# Shaping a minibinder against a hotdog fold thioesterase

The binder covered a two-part surface on a hotdog fold thioesterase from Lactococcus: an exposed strand edge offering backbone hydrogen bonds, and a largely nonpolar helical patch beside it. All structures and binding outcomes described here were computed, not measured.

Target sequence: MTLIDQLQISNVQLTKNGFTAQMQLSFFHAQPQGYLNGGATLAFAEIASGMASNLLIEKGFFAVGKAIHANHLAPTKASGILKAQAILLHKSPHNHLWELSILNDQNKLISKITVENAIIKN

Starting binder, 67 residues: SSDRKFGVRLTLRVKNLKTGNELTVTRTFEEKLTVEEIRQAAFDMLAKFVGEVYGKEVDLKIDLLDE

Predicted structure:
């Protein structure tokens, strides 16, 4: 079972200017007191951004995470659906910069994250 | 998906914005890793060191050391 399978990330879909994605939360994502582990939030952002970049690039290339910056703004319980809403701030042949808002299922802003992906030839 | 492997260095910085305390952890891997292995290694580091998160700023840098 891969990390992606364990995280339960789904519905990565391109939008006009970005993408959306979801992650089903469970105790797998929890720190000991039952709140969402911020590491799981960063993993969500990196994986979803990589999938979105892979949908945008030419065959024969793939995306690899290069840098992630996160501001964790509010706690949330490790239950329900965590949502990513992203915009593509920069796109070049070798680099994508994504800006993500991470929301809980009450639409509270939990984290603000940027992800830089390198685009590499297979 | 790609089976290509890379030399990798991970650098994690976690700053507690309330206290100003900062942790930096760096790991360089002797073995080359696939993208999926890089993700697993990054997640393990994040899960270990980030934990409870509100009031924190986190940077993760993934340096590909390919020749």
């Amino acid at each position: 079972m891969t990390l992606i399978d364990q995280l339960q990330i789904s519905n990565v879909q391109l939008t006009k200017n970005g993408f959306t994605a979801q992650m089903q939360l469970s105790f797998f994502h929890a720190q000991p007191q039952g709140y969402l582990n911020g590491g799981a939030t960063l993993a969500f952002a990196e994986i979803a951004s990589g999938m979105a970049s892979n949908l945008l690039i030419e065959k024969g290339f793939f995306a690899v995470g290069k840098a992630i910056h996160a501001n964790h703004l509010a706690p949330t319980k490790a239950s329900g659906i965590l949502k990513a809403q992203a915009i593509l701030l920069h796109k070049s042949p070798h680099n994508h910069l994504w800006e993500l808002s991470i929301l809980n299922d009450q639409n509270k802003l939990i984290s603000k994250i940027t992800v830089e992906n390198a685009i590499i030839k297979n | 998906s790609s089976d290509r492997k890379f030399g990798v260095r991970l650098t994690l910085r976690v700053k507690n914005l309330k206290t100003g305390n900062e942790l930096t952890v760096t790991r360089t891997f002797e073995e080359k890793l696939t993208v999926e292995e890089i993700r697993q290694a990054a997640f393990d580091m994040l899960a270990k060191f980030v934990g409870e998160v509100y009031g924190k700023e986190v940077d993760l840098k993934i340096d590909l050391l390919d020749e």

The binder's third strand paired with the target from Lys66 to His72, while its helix lay across target Gly38 to Ile47. Each trial mutated the best binder so far, called the reference, and mutations were carried forward only where stated.

## Trial 1

Ser2→Lys, Gly51→Phe and Glu57→Ile replaced residues hydrogen-bonded to target Asn122, Gly38 and His69, respectively. Predicted affinity decreased. None of the replacements kept its bond, and Phe51 and Ile57 only grazed the target, so polar contacts seemed to have been traded for little packing.

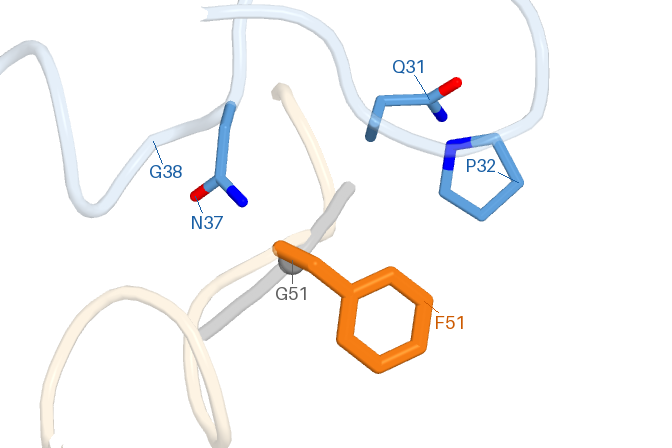
Gly51→Phe near target Gln31, Asn37 and Gly38, with the old residue gray, the new orange and the target blue. Dashes in these pictures mark polar contacts in a single prediction; the text goes by what most predictions agree on, which may be fewer bonds.

## Trial 2

Arg4→Asp and Phe6→Tyr altered the N-terminal loop, where Arg4 bonded to the backbone of target Lys121 and Phe6 touched target Phe62 and Ile120. The variant ranked lower. Asp4, lacking arginine's reach and donor groups, found no lasting partner, and Tyr6 retained only target Ile120. Either loss could have mattered.

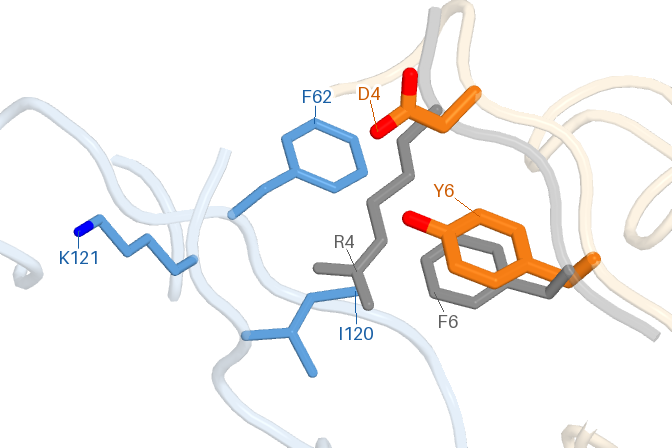
Phe6→Tyr and Arg4→Asp with target Phe62, Ile120 and Lys121.

## Trial 3

Ala47→Ser changed a helix residue that skimmed target Asn37 and Gly39. In the following loop, Glu52→Leu and Tyr54→Lys replaced residues resting on target Gln31 and Leu73 to Pro75, respectively. The set brought a predicted gain and became the reference. Leu52 settled against target Tyr35, a plausible nonpolar source of the benefit, while Ser47 stayed peripheral and Lys54 kept only target Pro75.

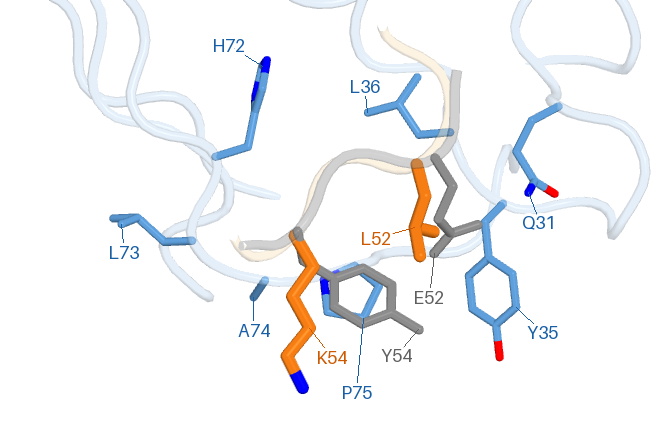
Glu52→Leu and Tyr54→Lys with target Gln31, Tyr35 and Pro75.

## Trial 4

Arg39→Gln replaced a helix residue that formed a salt bridge with target Glu46 and touched target Ile47. Gly55→Asp changed a backbone partner of target His72. Predicted affinity increased, and both mutations were carried forward. Gln39 retained only target Ile47, Asp55 kept the backbone bond, and binder Gly51 gained a bond to target Asn37. The salt bridge appeared dispensable, but neither mutation could be credited alone.

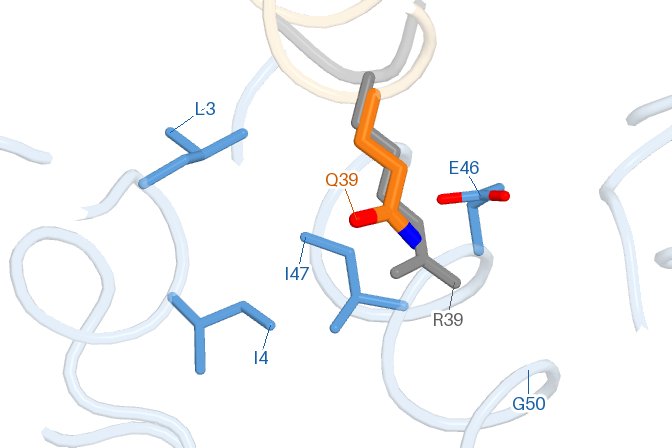
Arg39→Gln beside target Glu46 and Ile47.

## Trial 5

Gln40→Thr and Glu57→Leu replaced a helix residue brushing target Leu3 and a strand residue hydrogen-bonded to target His69. The predicted loss was large. The binder could not be placed reliably, so blaming the removal of glutamate's polar group remained a guess.

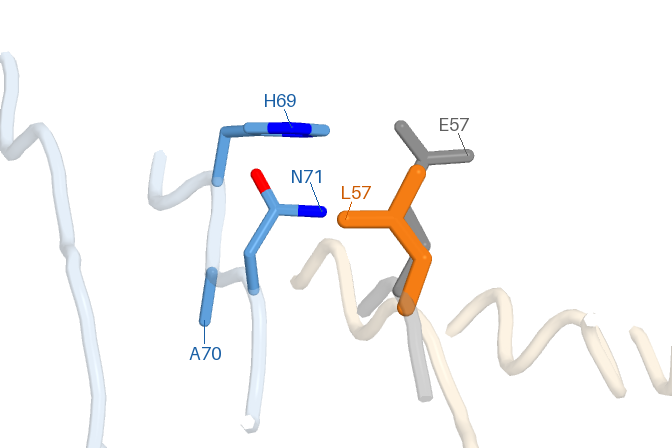
Glu57→Leu, overlaid on the reference pose, with target His69, Ala70 and Asn71.

## Trial 6

Ser1→Val changed a terminus with no stable contact, and Leu60→Ala shortened a strand residue lying against target Ile68. This was a much poorer predicted binder. Ala60 still touched that isoleucine and paired with its backbone, but a methyl group probably buried less nonpolar surface.

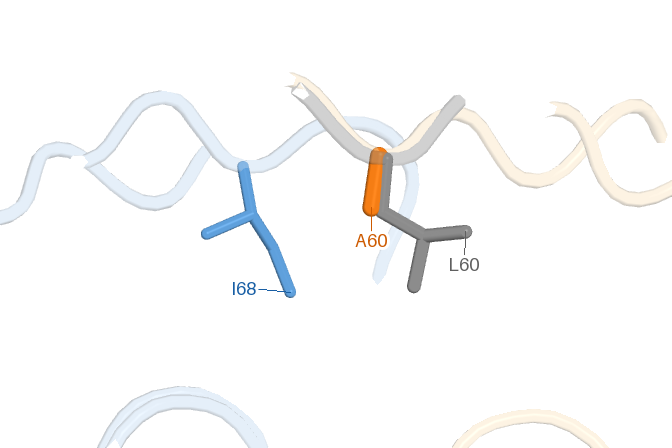
Leu60→Ala opposite target Ile68.

## Trial 7

Asp55→Gly and Leu60→Gly removed the side chains of residues paired with target His72 and Ile68. Predicted affinity decreased sharply. Both backbone bonds survived, but position 60 lost its packing. Two flexible glycines may also have made the strand harder to order.

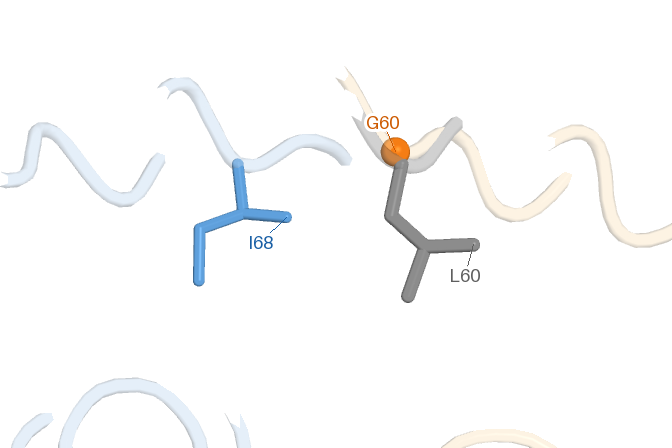
Leu60→Gly opposite target Ile68.

## Trial 8

Val35→Ala trimmed a helix contact with target Phe62, while Glu57→Met changed a hydrogen-bond partner of target His69. The pair was predicted to be very damaging. Ala35 scarcely reached the target, and Met57 touched the histidine without bonding to it. Lost packing and lost polarity were both plausible causes.

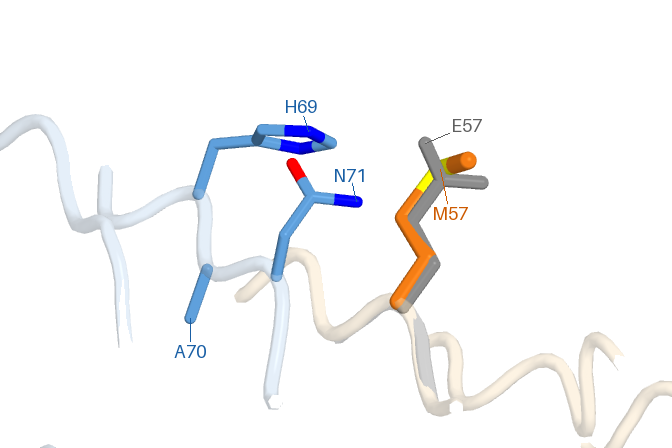
Glu57→Met with target His69, Ala70 and Asn71.

## Trial 9

Leu46→Ala shortened a helix residue contacting target Gly39 and Leu42, and Lys54→Tyr restored the original residue beside target Pro75. The combination was predicted to be advantageous and became the reference. Tyr54 covered target Ala74 and Pro75, Ala46 made only light contact, and binder Phe43 reached target Gly39. Aromatic packing against proline, a closer-seated helix, or both may have helped.

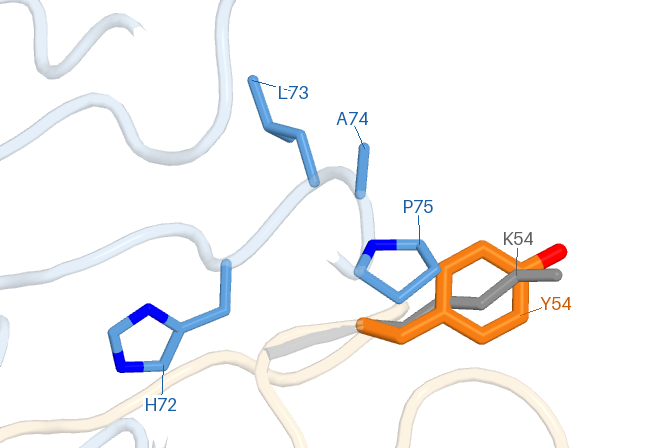
Lys54→Tyr with target His72 to Pro75.

## Trial 10

Ser47→His changed a residue whose backbone bonded to target Asn37, and Leu60→Lys put a charge beside target Ile68. The design ranked below the reference. His47 added a hydrogen bond to that asparagine, and Lys60 kept its packing while forming a salt bridge with target Glu46. Contacts lost by binder Ser2 and Gln39, or the cost of stripping water from lysine, may have outweighed these additions.

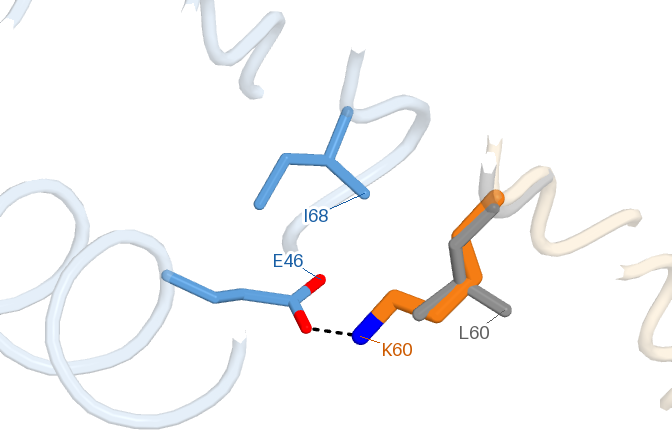
Leu60→Lys with target Glu46 and Ile68.

## Trial 11

Val50→Ser, Lys56→Thr and Asp59→His altered residues touching target Gly38, His72 and His69, respectively. They were predicted to be tolerated, with about the same ranking, and the reference stayed. Ser50 made little contact, Thr56 preserved pairing and packing, and His59 packed without a hydrogen bond. The original side chains seemed replaceable.

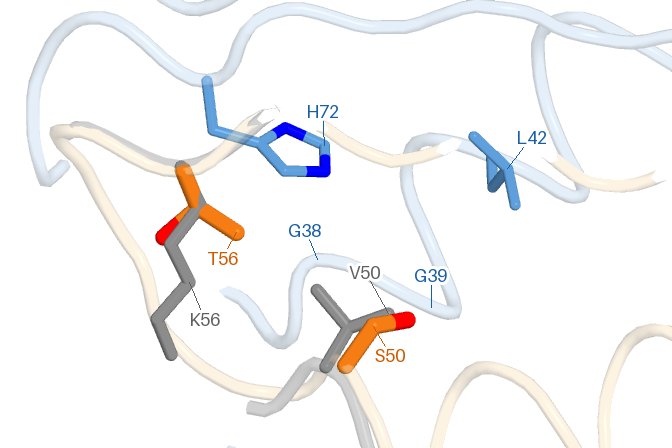
Lys56→Thr and Val50→Ser with target Gly38, Leu42 and His72.

## Trial 12

Gln39→Met replaced a helix contact with target Ile47, and Ala46→Leu enlarged a residue just reaching target Gly39 and Leu42. A large predicted loss followed. Leu46 regained its earlier packing, but Met39 only skimmed the surface and binder Ser47 lost its bond to target Asn37. The extra bulk may have shifted the helix.

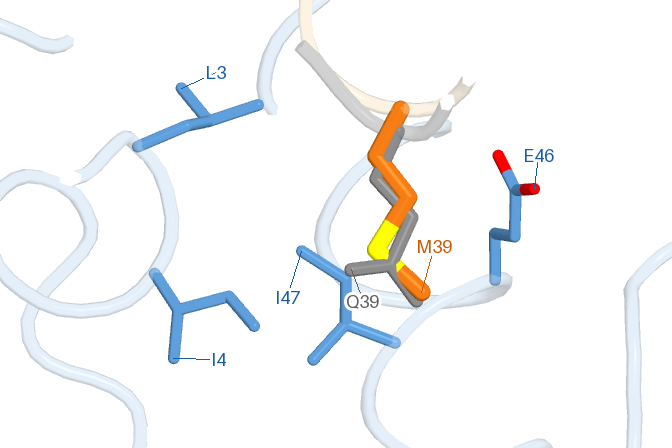
Gln39→Met with target Leu3, Ile4, Glu46 and Ile47.

## Trial 13

Gln39→Glu added a charge beside target Ile47, and Phe43→Tyr added a hydroxyl to a ring nestled among target Leu3, Phe28, Gly39, Ala40 and Ala43. The variant ranked far lower. Those contacts persisted, and Tyr43 also reached target Leu7. A buried hydroxyl or repulsion from target Glu46 could have explained what the packing did not.

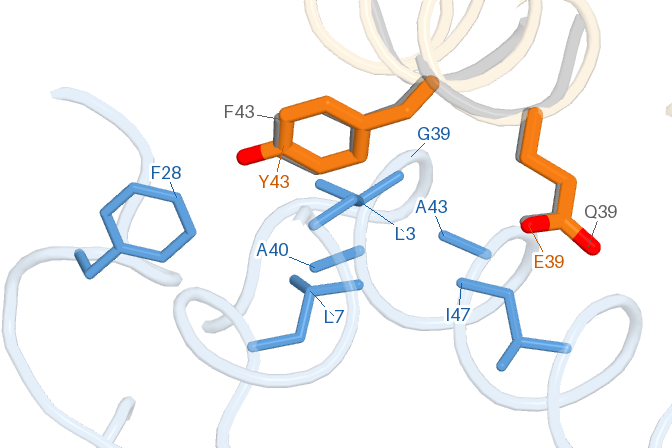
Phe43→Tyr and Gln39→Glu with target Leu3, Leu7, Phe28 and Ile47.

## Trial 14

Phe6→Leu removed a ring lying on target Phe62 and Ile120, and Glu57→Ala removed a carboxylate bonded to target His69. The result was a poorer predicted binder. Leu6 kept only the phenylalanine contact and Ala57 no longer reached the histidine, suggesting a cost to shrinking one or both.

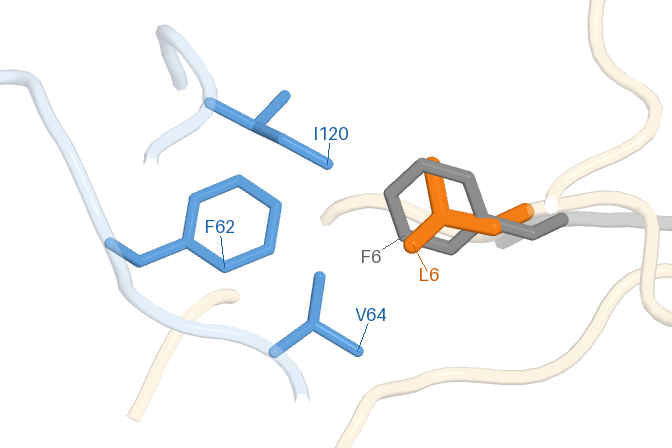
Phe6→Leu with target Phe62, Val64 and Ile120.

## Trial 15

Asp55→Ser and Leu60→Ala changed the strand partners of target His72 and Ile68. Predicted affinity fell steeply. The backbone bonds held, but Ala60 no longer packed against the isoleucine. As in trial 7, strand pairing apparently could not compensate for the missing leucine.

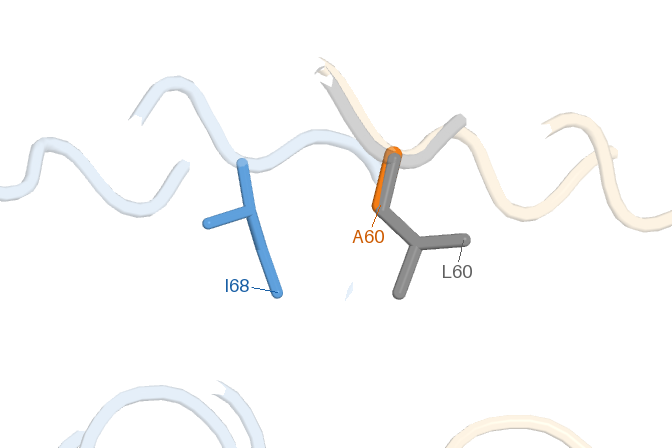
Leu60→Ala beside target Ile68.

## Trial 16

Gly51→Glu and Glu57→Asp changed residues bonded to target Gly38 and His69, while Lys61→Met changed one grazing target Lys66. Together they were predicted to be strongly damaging. Both bonds remained and Met61 met target Ala67, but the shorter Asp57 lost its packing. That loss, or loop strain from replacing glycine, may have contributed.

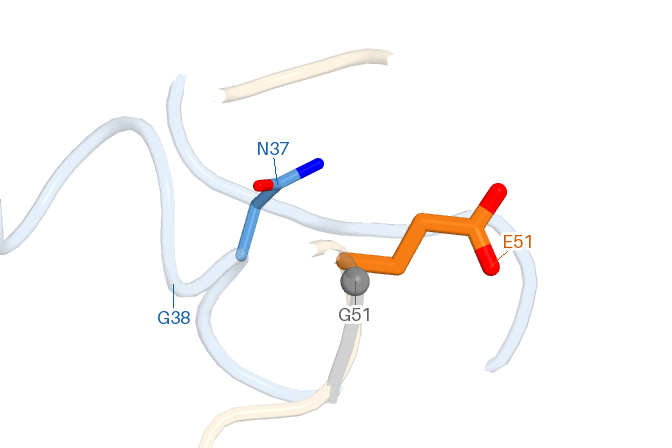
Gly51→Glu with target Asn37 and Gly38.

## Trial 17

Gln40→Glu altered a contact with target Leu3, and Ile62→Trp enlarged a strand residue resting on target Gly65 and Lys66. The design ranked far below the reference. Glu40 kept its contact, and Trp62 spread onto target Glu46, Ala67 and Ile68. However, binder Gln39 and Leu64 lost their packing against target Ile47 and Val64, suggesting that the indole displaced its neighbors.

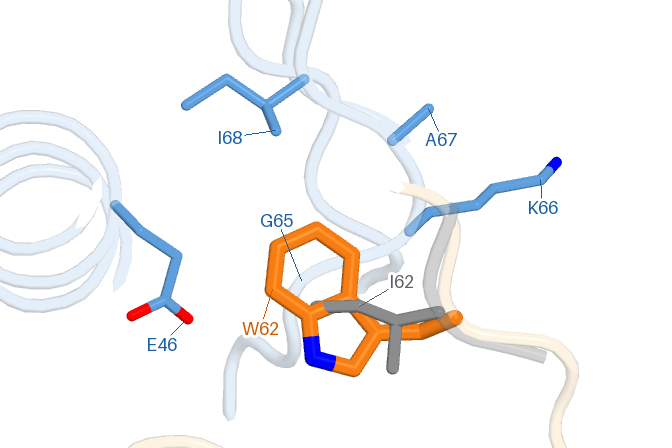
Ile62→Trp with target Glu46 and Gly65 to Ile68.

## Trial 18

Ala46→Met lengthened a residue lightly touching target Leu42, and Gly51→Ala added a methyl group to the backbone partner of target Gly38. The predicted loss was substantial. Met46 packed against the leucine, but Ala51 lost the hydrogen bond, and binder Leu52 and Val53 shed contacts. Either mutation could have unseated the loop.

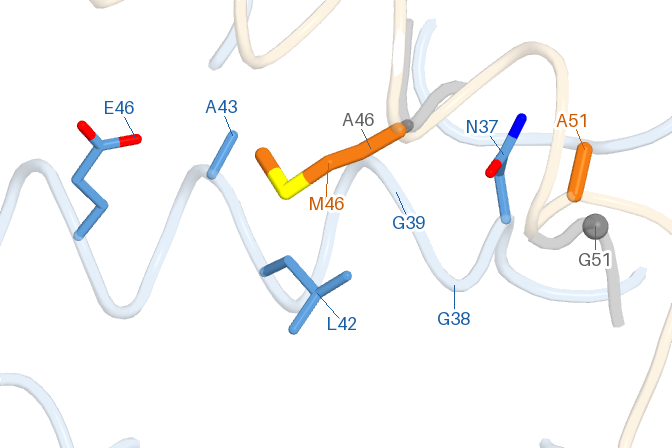
Ala46→Met and Gly51→Ala with target Asn37, Gly38 and Leu42.

## Trial 19

Phe43→Ser removed the ring from the patch around target Leu3 and Phe28, and Leu52→Met replaced the partner of target Tyr35. Predicted affinity decreased greatly. Ser43 only brushed the patch and Met52 had no consistent contact, so lost nonpolar burial was the likely cause.

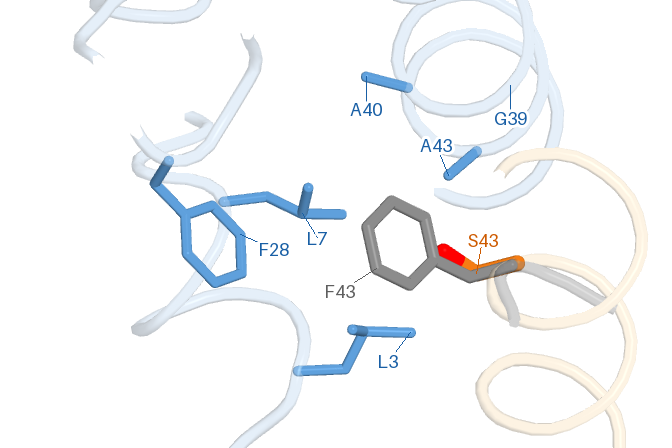
Phe43→Ser with target Leu3, Phe28, Ala40 and Ala43.

## The final design

The best design came from trial 9. It carried Arg39→Gln, Leu46→Ala, Ala47→Ser, Glu52→Leu and Gly55→Asp, with tyrosine restored at position 54. It ranked far higher than the start and had a confidently predicted interface.

Final sequence: SSDRKFGVRLTLRVKNLKTGNELTVTRTFEEKLTVEEIQQAAFDMASKFVGLVYDKEVDLKIDLLDE

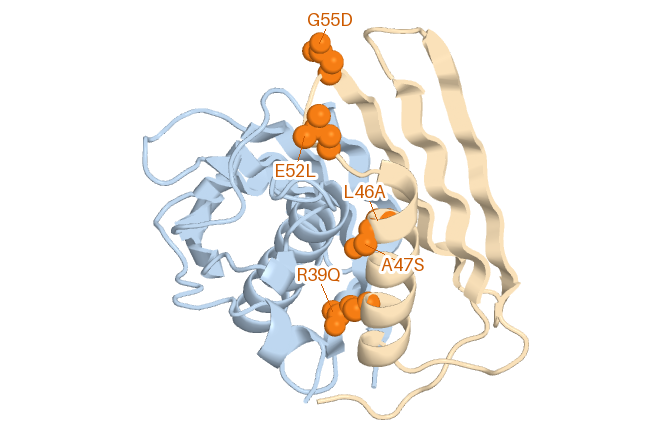
The final complex, with the target pale blue, the binder pale orange and side chains differing from the start as orange spheres.

## What this target wants from a binder

Because mutations always came in groups, preferences at single positions remained inferences. The predictions favored a strand paired with target Lys66 to His72 and supported by well-fitted side chains: leucine at binder position 60 against target Ile68, glutamate at 57 reaching target His69, and isoleucine rather than tryptophan at 62. Every variant that replaced Leu60 or Glu57 ranked lower.

On the binder's helix, they favored Phe43 in the nonpolar patch, neutral Gln39 and small Ala46. The following loop did best with Gly51 at target Gly38, Leu52 against target Tyr35 and Tyr54 over target Pro75. Binder Phe6 and Val35 provided nonpolar cover for target Phe62, while binder positions 50, 56 and 59 appeared more permissive.

The predictions argued against shrinking the nonpolar anchors or making them polar, giving position 51 a side chain, and adding bulk merely to collect contacts. Neither an extra salt bridge nor a broader side chain guaranteed higher predicted affinity.